A minibinder against a DUF6389 family protein

The starting design is a 63-residue minibinder that rests its first and third helices against a DUF6389 family protein from Gammaproteobacteria. All the structures and binding outcomes described here are predicted by computation, and none is measured.

Target sequence: MNFEEELSSELVKHSESMASSLKALFANIPKNTREIHIEVFASQDGDGMFSVYVSLDGPDLHVLNKAIERYASLFEPKYVDSTITPYIPTVDPFDVDFEVNDVVVDSVANWINSIWERPKVLDSNIPVIVLGHDSFGTVTPLELG

Starting design: LRNGGKRLTFDHLDAVFEKAGMNEEARLAELLWYLKNEADDPHDEHIIRVYIRYLRQARREAQ

Folding the sequences together gives this model.
């Protein structure tokens, strides 16, 4: 199984956790929000680690983003006693022949899209866009339905 | 700008800049410097970049 297939398989196992994090976030989005950004921060080491954070665009950005600050971290794998929790696969960045960060961003964006159900409380005209930090990703920016 | 080993928050940044008496231009310069030289946690980078967007919006609205 290659890295992309292994990553996608592991992400699916975390779908319930991601759906729960999205639900908590969207219950707290201010009504005057104009755009929602889900940004995938692929590790600068290029080793497959990443984090997913949310920011809001609209008027009074300080007020908007402070309102969701405690909910803005959607997925944060971390090393705990030499294991990664939540688990995701990693690679040796010096032992690969592909763009690891593009694969990570695309896999995470496609994963989020696959579980996405627009909350009823969210105005259908407010774009929700998945982005790769530093413009990584080939399918991003990806607008969710 | 470090928060004693804790993650950065909007309240922490506000408090630090207020105590230092920094205007918006000085805050922007400090945050850009911190991103380049000190930031080592992707969560902190995210918070700083969002705060920068706020500062730039505030400048545009003051014009």
């Amino acid at each position: 199984m290659n890295f992309e297939e292994e990553l996608s398989s592991e992400l699916v196992k975390h779908s319930e956790s991601m759906a729960s994090s999205l639900k908590a976030l969207f219950a707290n989005i201010p009504k005057n929000t104009r755009e929602i950004h889900i940004e995938v921060f692929a590790s600068q080491d290029g080793d497959g680690m990443f984090s997913v954070y949310v920011s809001l665009d609209g008027p009074d950005l300080h007020v908007l983003n402070k309102a969701i600050e405690r909910y803005a971290s959607l997925f944060e794998p971390k090393y705990v006693d030499s294991t990664i929790t939540p688990y995701i696969p990693t690679v040796d960045p010096f032992d690969v022949d592909f763009e690891v960060n593009d694969v990570v961003v695309d896999s995470v964006a496609n994963w989020i899209n696959s579980i996405w159900e627009r909350p009823k409380v969210l105005d259908s005209n407010i774009p929700v866009i998945v982005l790769g930090h530093d413009s990584f990703g080939t399918v991003t920016p990806l607008e969710l339905g | 700008l470090r928060n004693g080993g804790k993650r950065l928050t909007f309240d922490h940044l506000d408090a630090v800049f207020e105590k230092a008496g920094m205007n918006e231009e000085a805050r922007l310069a400090e945050l850009l410097w911190y991103l380049k030289n000190e930031a080592d946690d992707p969560h902190d980078e995210h918070i700083i970049r969002v705060y920068i967007r706020y500062l730039r919006q505030a400048r545009r609205e003051a014009q």

The binder's first helix meets a target helix, with Phe10, Asp11 and Asp14 facing the target's stretch from His62 to Glu69. The third helix runs from His43 and His46, which lie on the target's strands, to Gln57, beside the target loop around Gly58. Each trial mutates the best design so far, called the parent, and is judged against it.

Trial 1 puts histidine in place of Gln57, which hydrogen-bonds to the backbone of the target's Gly58, Asp60 and Leu61 and rests against Leu61. The variant ranks far lower. It cannot be placed reliably on the target, so its contacts are unknown, but a rigid ring may be unable to reach the backbone as glutamine's flexible amide does.

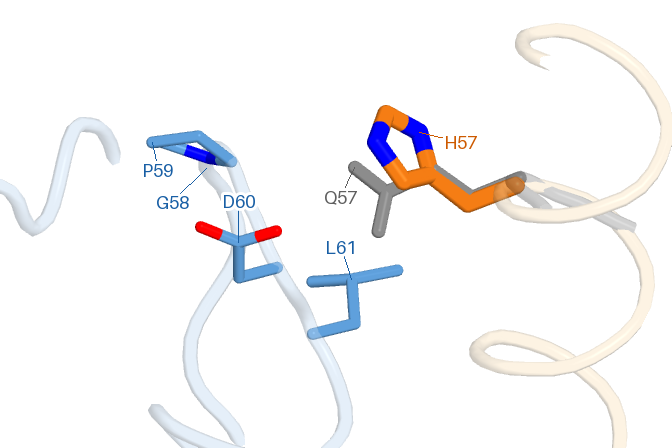
Histidine in place of Gln57, overlaid on the parent's pose, with the old side chain gray, the new one orange and target residues Gly58 to Leu61 blue. Here and below, any dashes link polar atoms that lie close in one sampled model; only those that persist from model to model count as bonds in the text.

Trial 2 tries valine in place of Phe10, which lies against the target's His62, Asn65, Lys66 and Glu69 and makes a backbone hydrogen bond to Glu69. Binding is predicted to diminish sharply, and no dependable pose emerges. Small, branched valine probably cannot cover the helix surface that an aromatic ring spans.

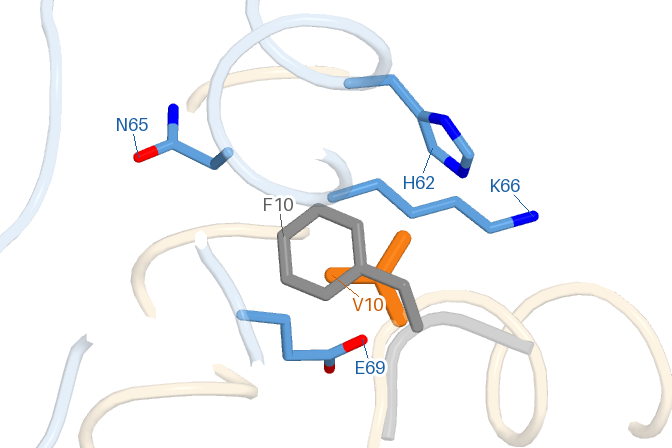
Valine in place of Phe10, overlaid on the parent's pose beside target His62, Asn65, Lys66 and Glu69.

In trial 3, glutamate stands in place of Gln57, the hydrogen-bonding partner of the target's loop backbone. This is expected to be a much weaker binder, and its position on the target is uncertain. Glutamate has nearly glutamine's shape but is charged and cannot donate a hydrogen bond, which suggests that shape alone is insufficient here.

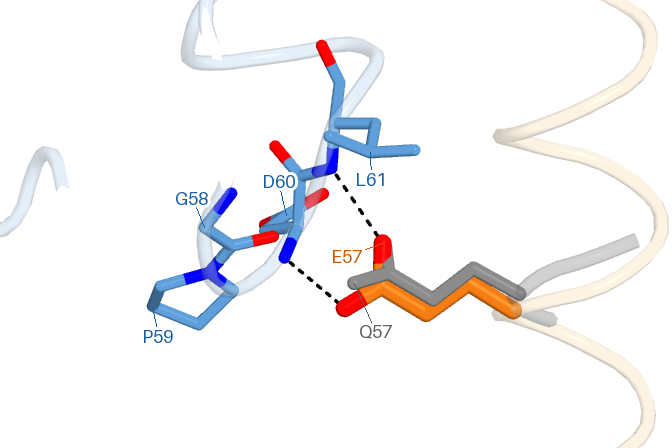
Glutamate in place of Gln57, with target Gly58, Pro59, Asp60 and Leu61.

Trial 4 sets leucine in place of Gln57, where the parent touches both the target's loop backbone and its Leu61. The mutation is predicted to destabilize the complex greatly, leaving no trustworthy pose. Leucine could in principle suit a hydrophobic neighbor, but its side chain offers the backbone no hydrogen bonds, a likely cause of the drop.

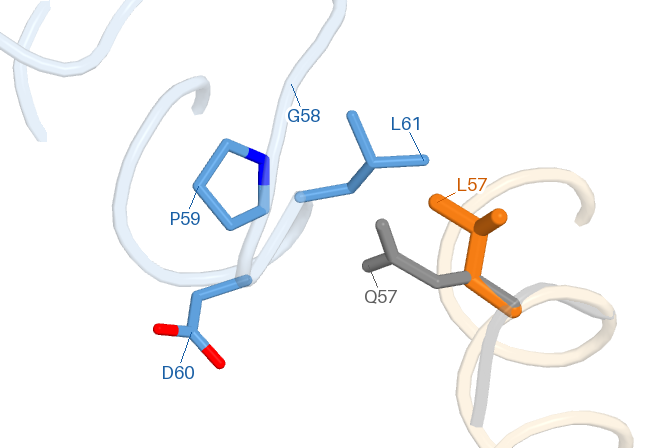
Leucine in place of Gln57, overlaid on the parent's pose near target Gly58 to Leu61.

Trial 5 puts tyrosine in place of His43, which leans on the target's Tyr53 and makes a backbone hydrogen bond to it. The design ranks far higher and becomes the parent. Tyr43 makes the same contacts as histidine, so these alone do not explain the gain. Perhaps the larger, less polar ring fits better against the target's aromatic side chain.

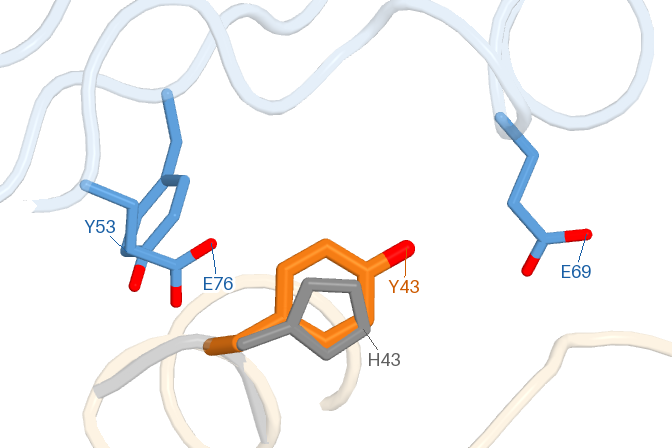
Tyrosine in place of His43, with target Tyr53, Glu69 and Glu76.

Trial 6 introduces methionine in place of Arg53, which hydrogen-bonds to the target's Ser55 and Leu56 backbone and forms a salt bridge with its Asp57. A weaker binder is expected. Met53 settles against the target's Leu61 and makes none of those polar contacts, and the hydrophobic packing apparently does not repay their loss.

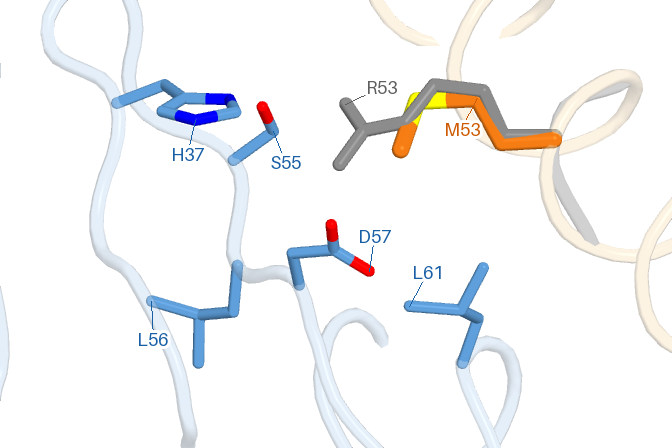
Methionine in place of Arg53, with target His37, Ser55, Leu56, Asp57 and Leu61.

Trial 7 has glutamine in place of Glu45, which touches the target's Phe41 and hydrogen-bonds to its His133. The ranking is essentially unchanged, and the parent stays. Gln45 has no lasting contact with the target, but binder Pro42 now meets target Tyr53, and binder Tyr43 hydrogen-bonds to the backbone of target Glu69. The changes may cancel, or the glutamate's contacts may be worth little.

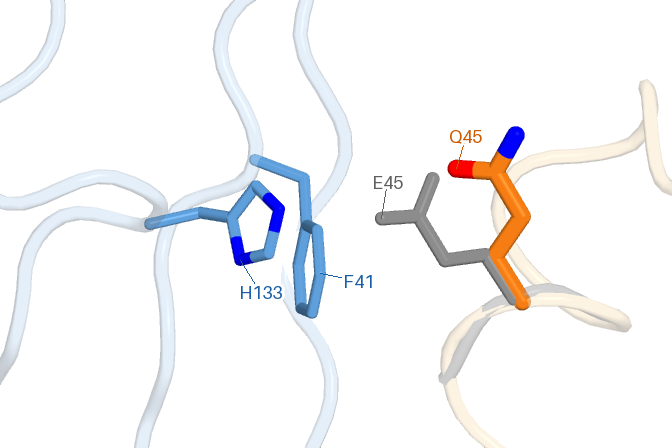
Glutamine in place of Glu45, with target Phe41 and His133.

Trial 8 tests tryptophan in place of Gln57, the residue bonded to the backbone of target Gly58, Asp60 and Leu61. It ranks far below the parent. The indole lies against the target's Pro59, Asp60 and Leu61 without those hydrogen bonds, and binder Asp14 loses its packing against target His62. As with histidine, glutamate and leucine, the likely problem is the absence of a well-placed amide.

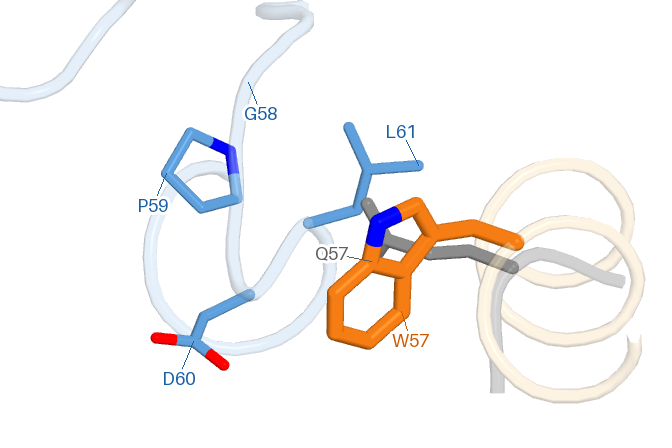
Tryptophan in place of Gln57, with target Gly58, Pro59, Asp60 and Leu61.

Trial 9 combines methionine in place of Pro42 with histidine in place of Arg53. The proline only grazes the target's Phe41, Ser51 and Tyr53, while the arginine makes polar contacts with its Ser55, Leu56 and Asp57. Together the mutations are predicted to diminish binding greatly. Met42 rests on target Phe41 and Tyr53, and His53 only on target Leu61. Losing the arginine's bonds plausibly hurts, as in trial 6, but the blame cannot be divided.

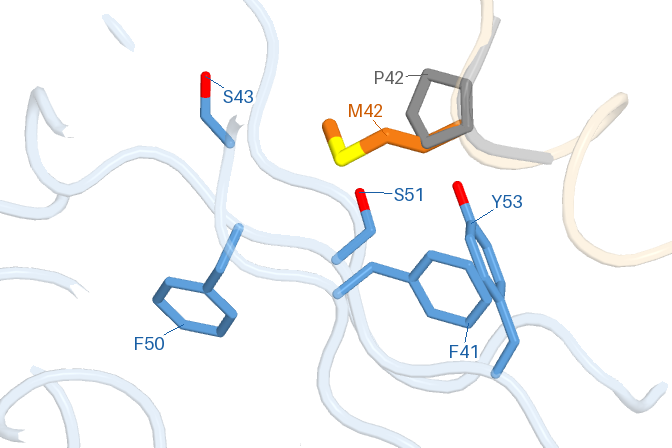
Methionine in place of Pro42, with target residues including Phe41, Ser51 and Tyr53.

Trial 10 pairs histidine in place of Leu8, which brushes target Glu69, with serine in place of Tyr54, which sits against target His62. The pair ranks lower. His8 still only skims Glu69, and Ser54 touches the target's Leu61 and His62. Elsewhere, binder Thr9 gains contact with target Glu69, and binder Asp14 stops packing against His62. Removing a ring from beside that histidine may be the cost, though neither mutation is tested alone.

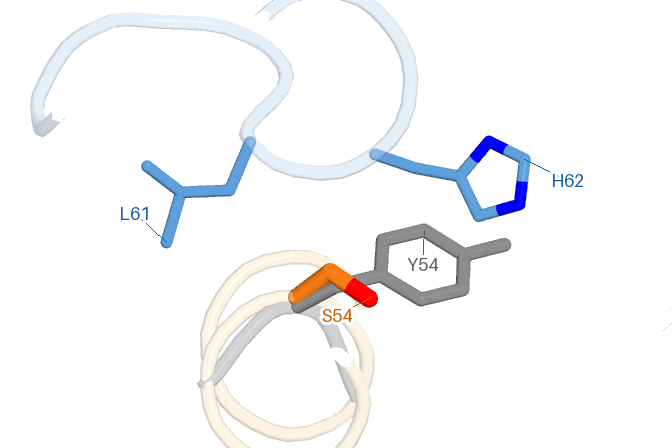
Serine in place of Tyr54, with target Leu61 and His62.

In trial 11, glutamine goes in place of Asp14, which both touches and hydrogen-bonds to the target's His62. The change is predicted to destabilize the complex severely. Gln14 hardly reaches the histidine, and binder Phe10 loses its packing against target Asn65 and Glu69. The short carboxylate may help to seat the whole first helix.

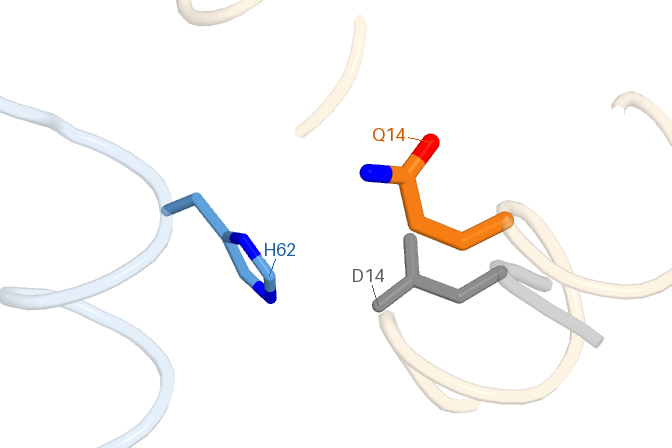
Glutamine in place of Asp14, with target His62.

Trial 12 puts aspartate in place of Arg7, a loop residue that forms a salt bridge with the target's Glu76 while lying near its positively charged Lys78. The variant is expected to be a far weaker binder. Asp7 finds no steady partner, and target Glu69 gains packing from binder Thr9 while losing it from Phe10. The salt bridge seems to matter more than any repulsion from the lysine.

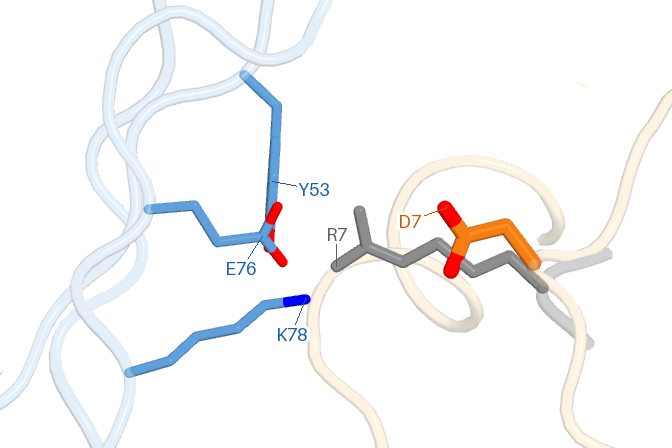
Aspartate in place of Arg7, with target Tyr53, Glu76 and Lys78.

Trial 13 uses threonine in place of Asp14, the hydrogen-bonding partner of target His62. This design ranks lower. Thr14 makes only glancing contact with the histidine, and binder Glu61 comes near the like-charged target Asp60. Threonine and glutamine both lose the hydrogen bond, suggesting that it depends on aspartate's charge or geometry.

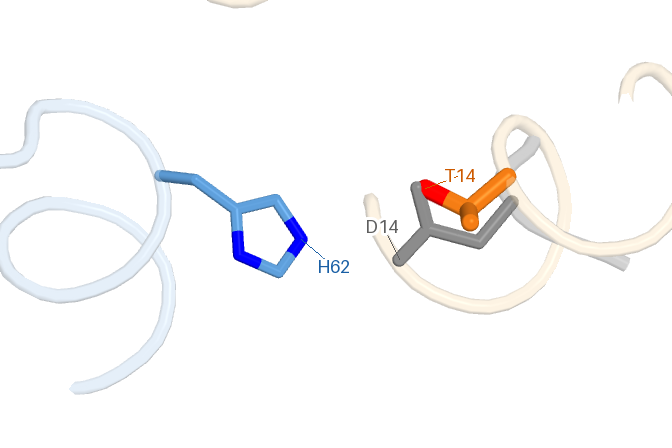
Threonine in place of Asp14, with target His62.

Trial 14 brings tyrosine in place of Phe10 and glutamate in place of Arg49. In the parent, the phenylalanine lies on target His62, Asn65 and Glu69, and the arginine on target His133. The combination is predicted to boost binding, and both mutations are carried forward. Tyr10 touches the target's Asn65, Lys66 and Glu69 and keeps the backbone hydrogen bond to Glu69. Glu49 stays against His133 and adds a hydrogen bond to it, despite sitting near the target's negative Glu39. Either that bond or the ring's altered fit could account for the gain.

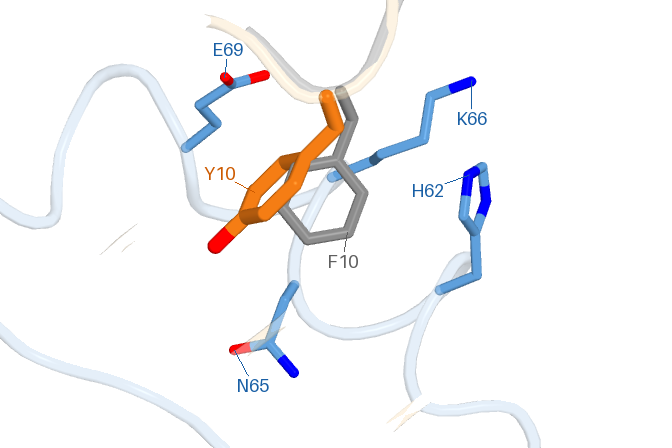
Tyrosine in place of Phe10, with target His62, Asn65, Lys66 and Glu69.

Trial 15 tries isoleucine in place of Arg59, a third-helix residue with no persistent target contact. The variant ranks higher and takes over as parent. Ile59 does not engage the target either, but binder Tyr10 now reaches target His62, and binder Asp14 gains a salt bridge with target Lys66. The effect is presumably indirect, perhaps a small shift in how the helices sit.

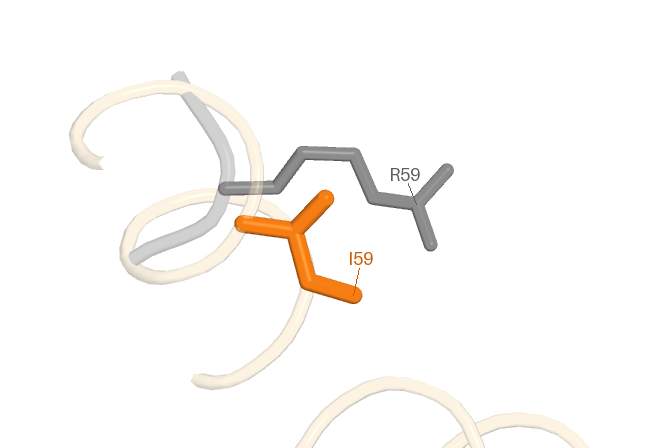
Isoleucine in place of Arg59, with no target residue near enough to be drawn.

Trial 16 sets lysine in place of Tyr10, which covers target His62, Asn65, Lys66 and Glu69, and arginine in place of Tyr43, which rests on target Tyr53. A much weaker binder is expected, and no reliable arrangement of the complex appears. Flexible, charged side chains probably replace the flat rings poorly, although their separate effects are unknown.

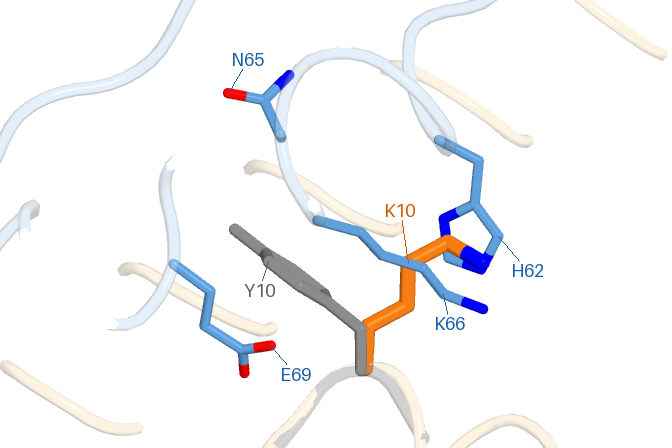
Lysine in place of Tyr10, overlaid on the parent's pose beside target His62, Asn65, Lys66 and Glu69.

Trial 17 has phenylalanine in place of Tyr43, the partner of target Tyr53, and asparagine in place of His46. The histidine nestles among the target's Phe41, Tyr53, Val54 and Ser55 and hydrogen-bonds to the Val54 backbone. The result ranks far lower, with too uncertain a pose to read contacts from. Since phenylalanine keeps an aromatic ring, losing the histidine is the likelier cause, but the missing tyrosine hydroxyl could also matter.

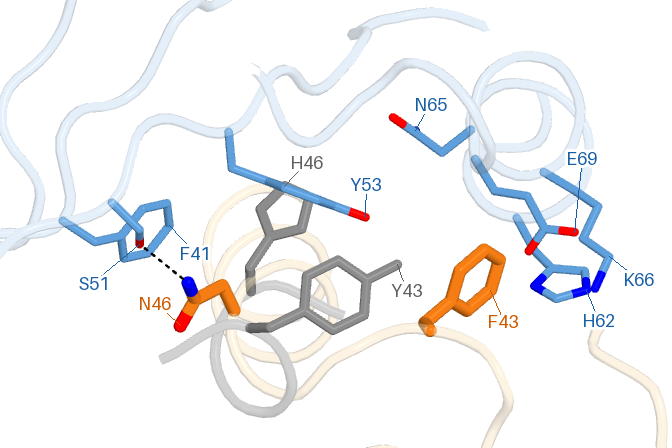
Phenylalanine in place of Tyr43 and asparagine in place of His46, with target residues including Phe41, Ser51 and Tyr53.

The best design overall is that of trial 15, which carries Tyr10, Tyr43, Glu49 and Ile59. It ranks far higher than the start, and its interface is predicted with confidence.

Final design: LRNGGKRLTYDHLDAVFEKAGMNEEARLAELLWYLKNEADDPYDEHIIEVYIRYLRQAIREAQ

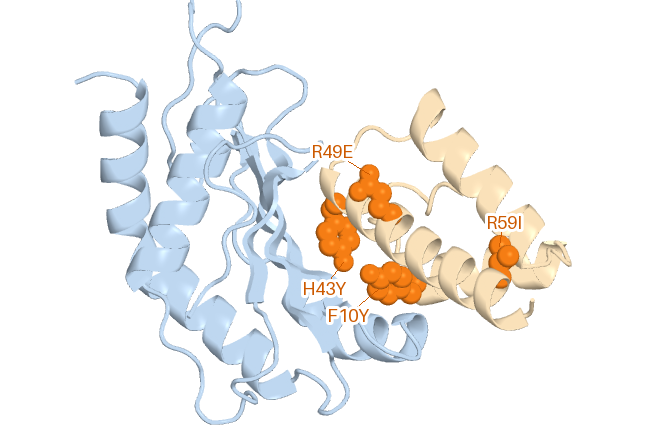
The whole final complex, with the target pale blue, the binder pale orange and side chains that differ from the start as orange spheres.

Along the target's helix, the predictions favor an aromatic ring at binder position 10 and aspartate at 14, facing target His62 and Lys66. Valine at 10 and glutamine or threonine at 14 are best avoided. Tyrosine at 54 seems worth keeping, though it is changed only in a pair. In the binder's loop, position 7 favors arginine over aspartate opposite target Glu76.

Over the target's strands, the predictions favor tyrosine at binder position 43 against target Tyr53, probably histidine at 46, and arginine at 53 for hydrogen bonds to target Ser55 and Leu56. Position 45 tolerates glutamine, glutamate at 49 is supported only alongside Tyr10, and isoleucine at 59 appears to help from outside the interface. At the target's loop, glutamine at binder position 57 is strongly preferred to every alternative tried. At both 53 and 57, the predictions argue against trading well-placed hydrogen bonds for hydrophobic contact.